# Side-chain choices for a minibinder against a bacterial DNA-binding protein

The site on this bacterial DNA-binding protein is a largely helical surface where nonpolar side chains lie among hydroxyl and charged groups. A binder has to shield the greasy parts from water without leaving buried polar groups unpartnered.

Target sequence: MSETTERSYYLVEPMYFEKLLRTHFMLTQSTLLFEHLLSHSDRPMFLSARKVCEVLGMDRHQLEQCRKKRMIRARAVNGQMLYAAYELIALTEHFYRRKLRKTLSRIPQFTVR

The starting design is a 65-residue helical minibinder: MTFSQKVIAAADGNDKATEEVAAEMSPEQGEIFKEIMQAVKEEGPGSEEVAILVAKLKAQILPDL

Backbone model:
Amino acid sequence: MSETTERSYYLVEPMYFEKLLRTHFMLTQSTLLFEHLLSHSDRPMFLSARKVCEVLGMDRHQLEQCRKKRMIRARAVNGQMLYAAYELIALTEHFYRRKLRKTLSRIPQFTVR
Amino acid sequence: MTFSQKVIAAADGNDKATEEVAAEMSPEQGEIFKEIMQAVKEEGPGSEEVAILVAKLKAQILPDL
């Protein structure tokens, strides 16, 4: 038996782990769905800032911070800030990855020798 | 047929696939999924309503957004 390598393991309640896997799977499927629908569309879909805030449950300030951090891009058209729908999908995946990292950082780790 | 294949079939108008996919989701997610499929039929896949509903589905999967 080799003892030259230490390994760390996450200790996770099984039901919580299954929830994380199912959440990841479902996000992947929703992205697949949206990409498929876009491939059958002749038009780019755009949303107003108001609609983006409504869908994502954030205020205008939070959305503007996301835009300034280049987490989502906006296009100015006739004095309105418009957001492509695919940018909205990218933003939700960014928040999912951030939540996942925070969740994993709270999971106890131990070294098995 | 895989779950992903059922999702694509539902998006292409297969009502049986729509029901099968919705049955494997939470009740809230399944209802939004059915609303998406109805909006695709009524307004087209590139419509604003479809984009809003897809984003709503993703937000329901990630409730802390």

All structures and binding effects here are computed, not measured, and may be mistaken. Each round mutates the template, meaning the best binder so far, and is judged against it.

## Helix 4's far end and helices 1 and 3

In round 1, the Leu62Ile variant is predicted to bind more avidly than the starting design. The start has no reliable placement on the target, whereas Ile62 rests against target Leu27 and Tyr96. The β-branched shape may fit better, though there are no earlier contacts to compare. This variant becomes the template.

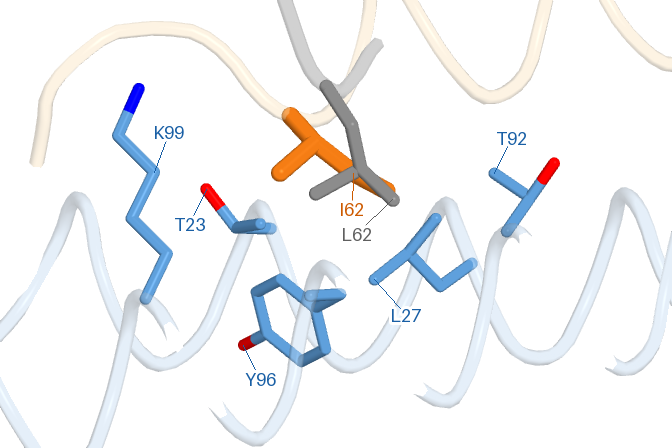
Leu62Ile near target Leu27 and Tyr96, with the old side chain gray, the new one orange and target residues blue. Dashes in these pictures mark polar contacts in a single prediction; the text follows the consensus of the predictions, so the two can differ.

Ala11Tyr, in round 2, appears highly detrimental to modelled binding. Ala11 only grazes target Leu33, His36 and Leu37, and with tyrosine the binder has no dependable pose. There is probably too little room for a ring, and Ala11 stays.

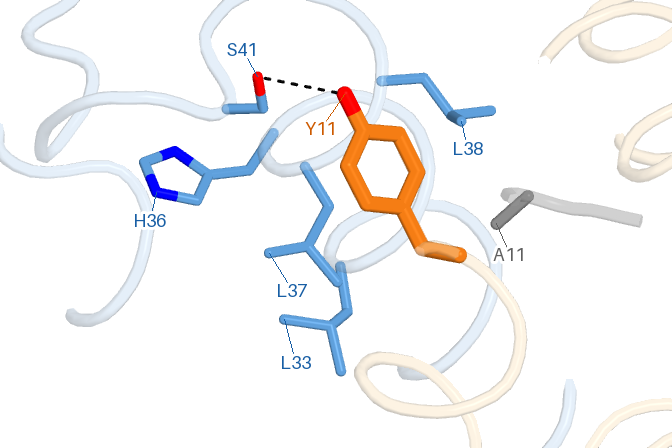
Ala11Tyr beside target Leu33, His36 and Leu37.

For round 3, consider Ile61Leu, which tends to leave predicted binding alone. Leucine keeps target Met26 and Leu27 but gives up Thr23, while binder Pro63 picks up that threonine and binder Leu65 reaches target Lys19. These shifts may offset one another. The template keeps Ile61.

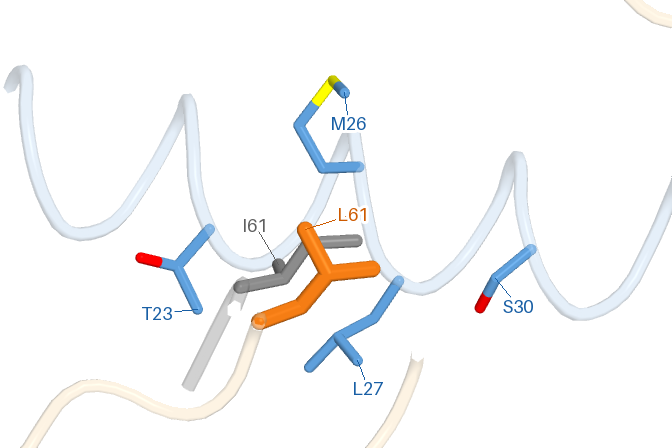
Ile61Leu with target Thr23, Met26 and Leu27.

Per the model, binding after Ile36Leu in round 4 moves neither up nor down. Isoleucine lies against target Leu33 and leucine merely brushes it, suggesting that a close fit here matters little. Ile36 remains.

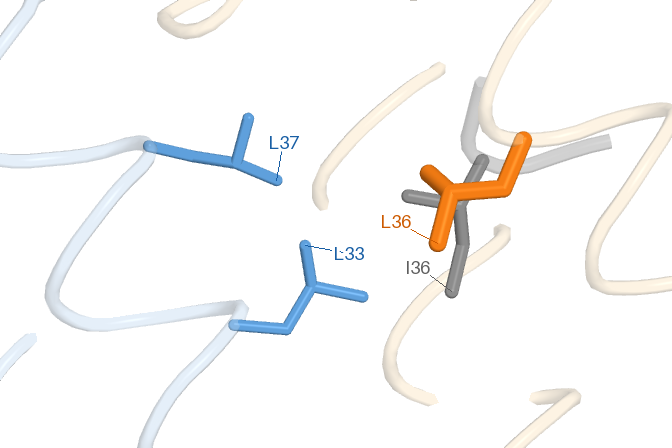
Ile36Leu beside target Leu33 and Leu37.

## The middle of helix 4 and neighboring helix 3

The Ala55Ile variant of round 5 is expected to bind more avidly than the template. Alanine scarcely reaches target Val55 and Ile89, while isoleucine nestles against both, along with Ala85 and Leu88. Binder Ala11 also settles onto target Leu37. The larger aliphatic group plausibly fills a hydrophobic hollow, and it is carried forward.

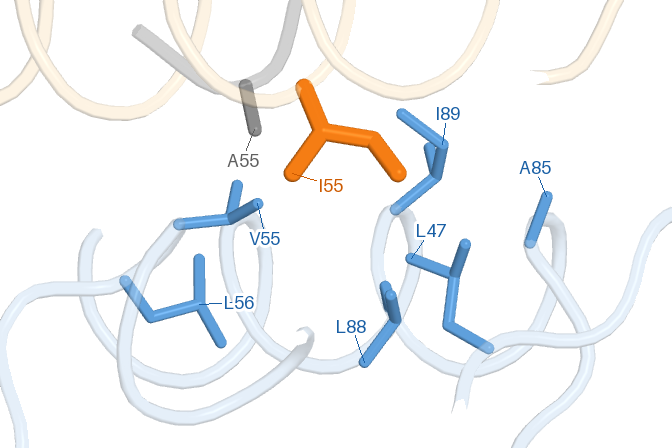
Ala55Ile among target Val55, Ala85, Leu88 and Ile89.

Round 6 repeats Ile36Leu on the new template, where it appears inconsequential for predicted binding. Contact with target Leu33 loosens again, and binder Ala11 and Glu48 lose their packing on target Leu37 and Met45, respectively. None of these contacts seems decisive, and the template is unchanged.

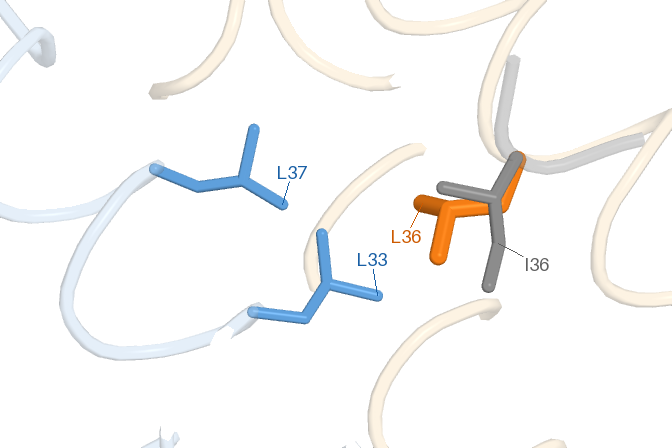
Ile36Leu with target Leu33 and Leu37.

In round 7, consider Ile55Tyr+Lys58Glu, which is predicted to worsen binding sharply. Tyr55 reaches target Phe34 and hydrogen-bonds to the Ala85 backbone, but leaves Ile89. Binder Lys58 hydrogen-bonds to target Ser30, Thr31 and the Leu27 backbone and forms a salt bridge with Glu93. Of these polar links, glutamate keeps only the one to Ser30. Charge reversal near an acid is a plausible cause, but the ring's effect cannot be separated from it. Neither mutation is kept.

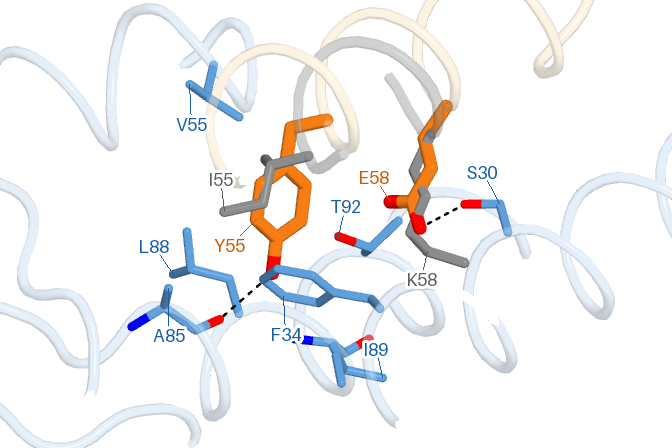
Ile55Tyr+Lys58Glu with target Ser30, Phe34, Ala85 and Ile89.

## The flanks of the interface

Computed binding after Gly46Ala, in round 8, stays about level with the template. The loop glycine skims target Leu37, Leu38, Ser41 and Met45, and alanine rests on Ser41. A methyl against a small polar residue probably buries little, and Gly46 is retained.

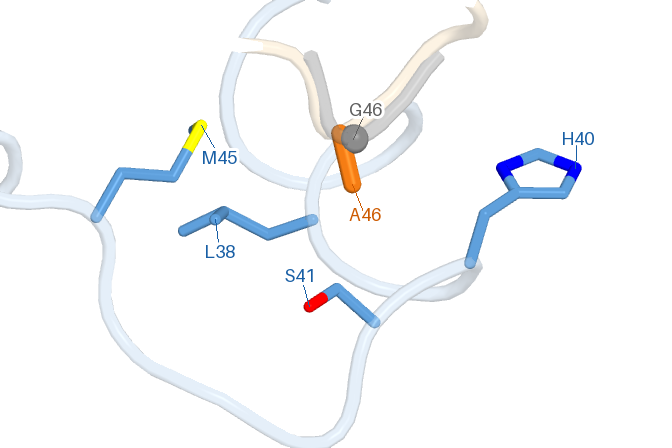
Gly46Ala near target Leu38, Ser41 and Met45.

The Ile61Tyr variant of round 9 is predicted to bind less avidly than the template. Both side chains lie on target Met26 and Leu27, so the contacts do not explain the loss. Since leucine is tolerated, the position may prefer an aliphatic group. Ile61 stays.

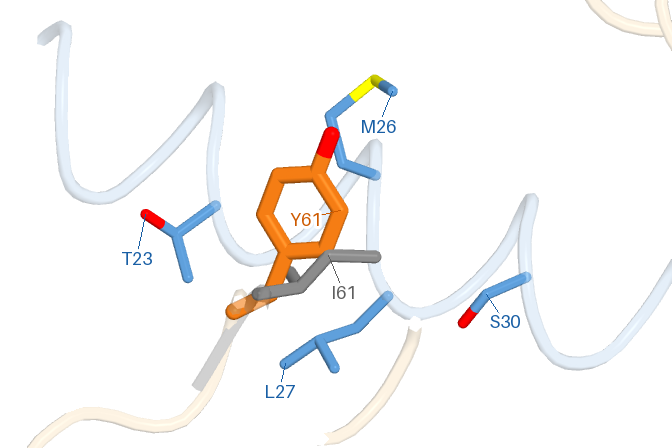
Ile61Tyr beside target Met26 and Leu27.

Ala11Trp, in round 10, appears severely detrimental to computed binding. Alanine sits against target Leu37, while the tryptophan variant cannot be placed with confidence and is dropped. As with tyrosine, the likely cause is crowding where binder helix 1 approaches the target.

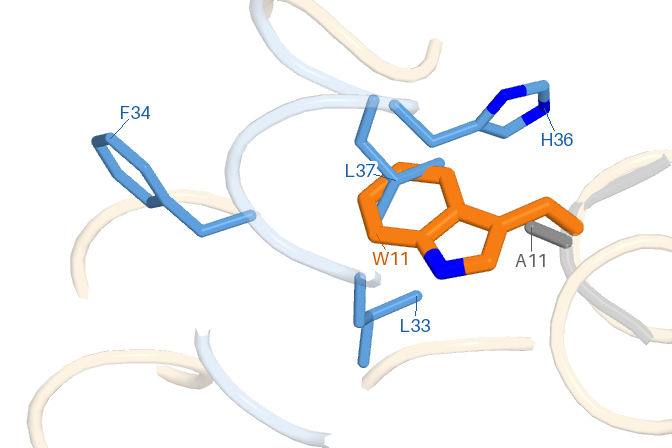
Ala11Trp laid onto the earlier design's pose, with target Leu33, His36 and Leu37.

For round 11, consider Ser47Ala, which tends to leave modelled binding where it is. Serine has only glancing contact with target Met45, and alanine with Arg43 and Met45, while binder Ala11 slips off target Leu37. This loop position seems peripheral, and Ser47 remains.

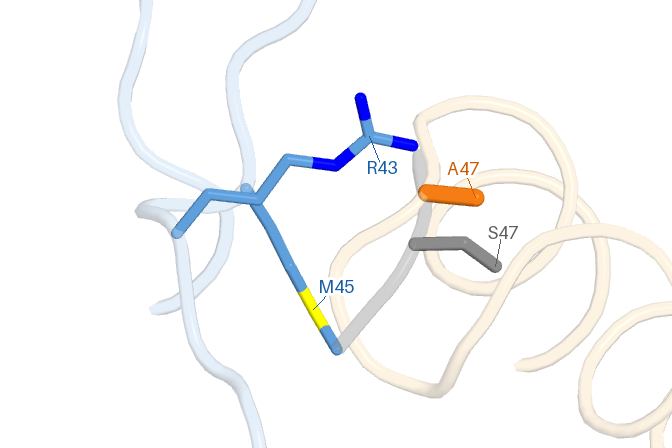
Ser47Ala near target Arg43 and Met45.

Per the model, Ala51Ile in round 12 moves binding neither up nor down. Alanine grazes target Leu38, Met45 and Ala85, whereas isoleucine presses on Phe34, Leu38 and Met45. However, binder Ile52 loses target Leu47 and binder Ile55 loses target Ala85, so packing may simply be redistributed. Ala51 stays.

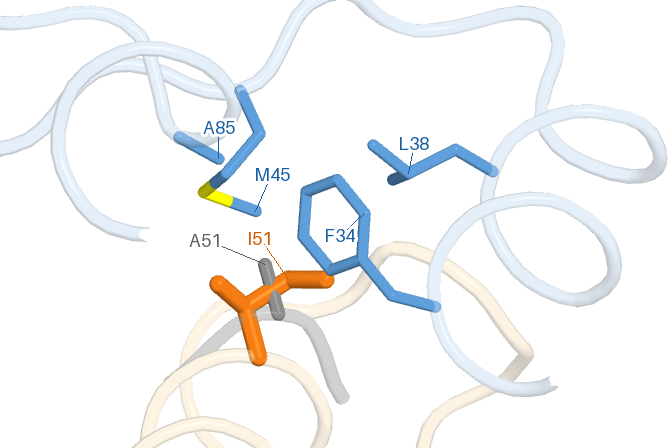
Ala51Ile among target Phe34, Leu38, Met45 and Ala85.

The Glu24Trp variant of round 13 is expected to bind about as well as the template. Its backbone still hydrogen-bonds to target Arg22, and the indole adds packing on Arg22, Phe25 and Met26. Binder Ile61 gains target Thr23, but binder Phe3 and Ala11 lose target Met26 and Leu37, respectively. The ring may largely replace existing contact, and it is not adopted.

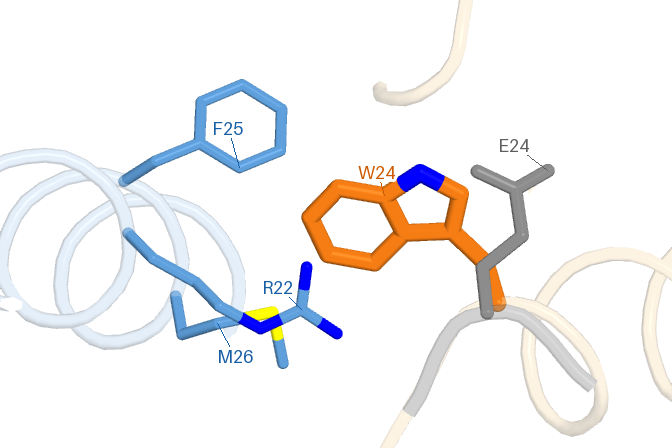
Glu24Trp with target Arg22, Phe25 and Met26.

## Along the face of helix 4

Ala59Leu, in round 14, appears highly beneficial to predicted binding. Alanine hardly reaches target Leu56, while leucine packs against both Leu56 and Thr92. Binder Lys58 adds packing on target Leu27 and Thr31, and binder Ile61 on target Thr23, although binder Ala11 and Ile55 lose target Leu37 and Ala85. Leucine probably fills a gap and seats the helix more closely. It joins the template.

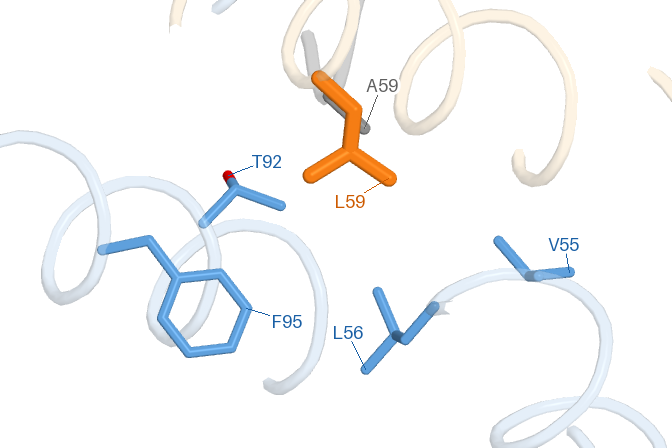
Ala59Leu with target Val55, Leu56, Thr92 and Phe95.

In round 15, consider Ile52Ala, which is predicted to improve binding. Alanine gives up target Val55 but stays against Lys51. Binder Glu48 now packs on that lysine too and hydrogen-bonds to the side chain and backbone of target Ser48. Removing bulk may let these polar groups meet, and Ala52 is carried forward.

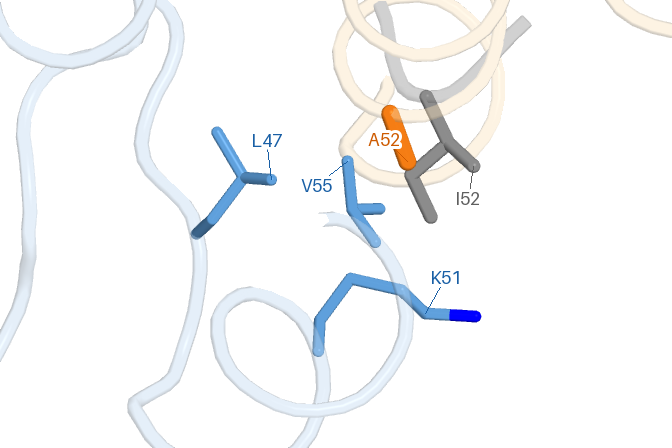
Ile52Ala near target Leu47, Lys51 and Val55.

After Glu48Tyr+Glu49Val in round 16, modelled binding moves steeply downward. Tyr48 loses the hydrogen bonds to target Ser48 and the packing on Lys51, and only brushes Leu47. Val49 forfeits the salt bridge to target Lys51 and finds no lasting partner. The lost polar pairing probably matters, though neither mutation is tested alone. Both glutamates stay.

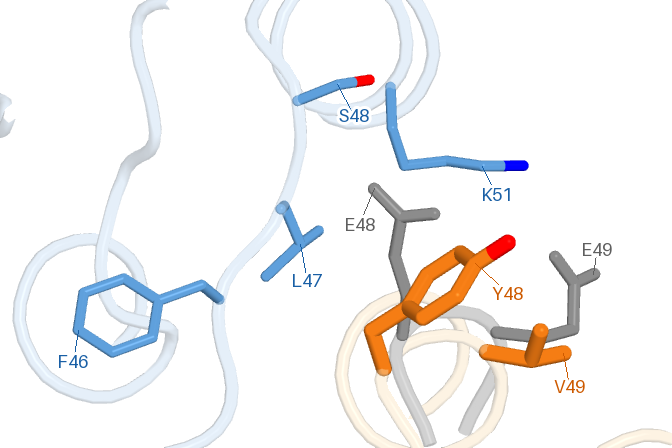
Glu48Tyr+Glu49Val with target Leu47, Ser48 and Lys51.

The Leu59Pro variant of round 17 is predicted to bind far less avidly than the template. Leucine rests on target Val55, Leu56 and Thr92, and proline holds none of them. Binder Ile62 also loses target Thr92. Proline lacks a backbone NH and may distort the helix. A new salt bridge from binder Asp64 to target Lys99 and packing of binder Leu65 on target Tyr16 evidently do not compensate. Leu59 is retained.

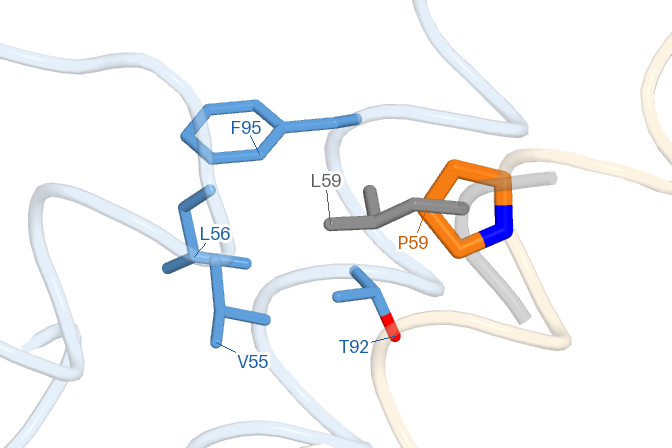
Leu59Pro beside target Val55, Leu56 and Thr92.

Lys58Arg+Pro63Ser, in round 18, appears beneficial to computed binding. Arginine keeps lysine's hydrogen bonds to target Ser30, Thr31 and the Leu27 backbone. It adds one to Thr92, plus a salt bridge with Glu93 that lysine lacks in this template. Ser63 keeps the backbone hydrogen bond to target Lys99 but sheds proline's packing on Lys19 and Thr23.

Nearby, binder Ile55 trades target Leu47 for Ile89, binder Leu59 reaches target Phe95, and the backbone of binder Ile62 bonds to target Lys99. The broad guanidinium group may link more partners, and serine may relax the helix, but neither can be credited alone. Both are kept.

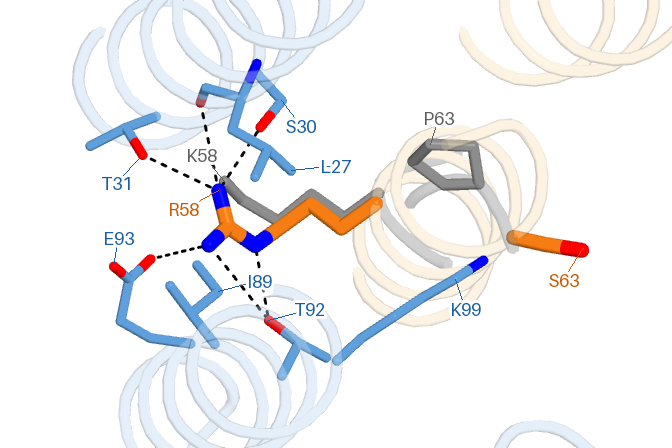
Lys58Arg+Pro63Ser with target Ser30, Thr31, Thr92, Glu93 and Lys99.

## The whole interface

The best design of the series carries Ile52Ala+Ala55Ile+Lys58Arg+Ala59Leu+Leu62Ile+Pro63Ser. It has a confidently modelled interface and is predicted to bind far better than the start.

Its sequence: MTFSQKVIAAADGNDKATEEVAAEMSPEQGEIFKEIMQAVKEEGPGSEEVAALVIKLRLQIISDL

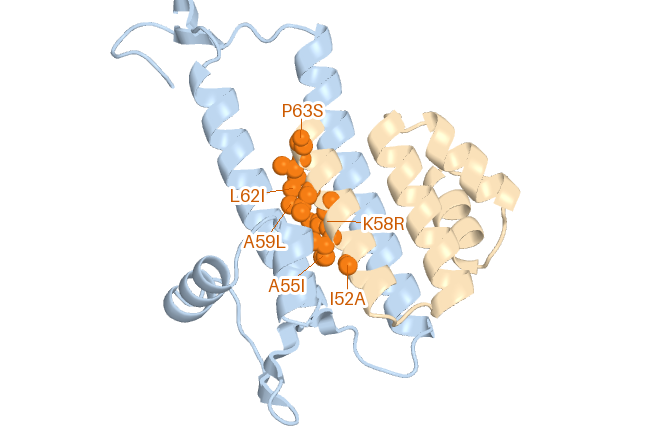
The final complex, with the target pale blue, the binder pale orange and side chains that differ from the start as orange spheres.

The predictions favor an interface carried by binder helix 4, with branched aliphatic side chains along its face. Ile55 covers target Val55, Leu88 and Ile89, and Leu59 meets target Val55, Thr92 and Phe95. Ile62 sits against target Leu27, Thr92 and Tyr96, while either isoleucine or leucine serves at binder position 61.

They also favor matched polar partners around that core. Binder position 58 suits a long, positive hydrogen-bond donor facing target Ser30, Thr31 and Glu93. Glutamates at binder positions 48 and 49 pair with target Ser48 and Lys51, with a small residue beside them at 52.

On the binder, the predictions argue against aromatic rings at 11 and 61, proline at 59, and the combinations Ile55Tyr+Lys58Glu and Glu48Tyr+Glu49Val. The mutations tried at 24, 36, 46, 47 and 51 make little difference, even when they add contact. Added bulk is favored at 55 and 59, where alanine falls short of the target's hydrophobic surface.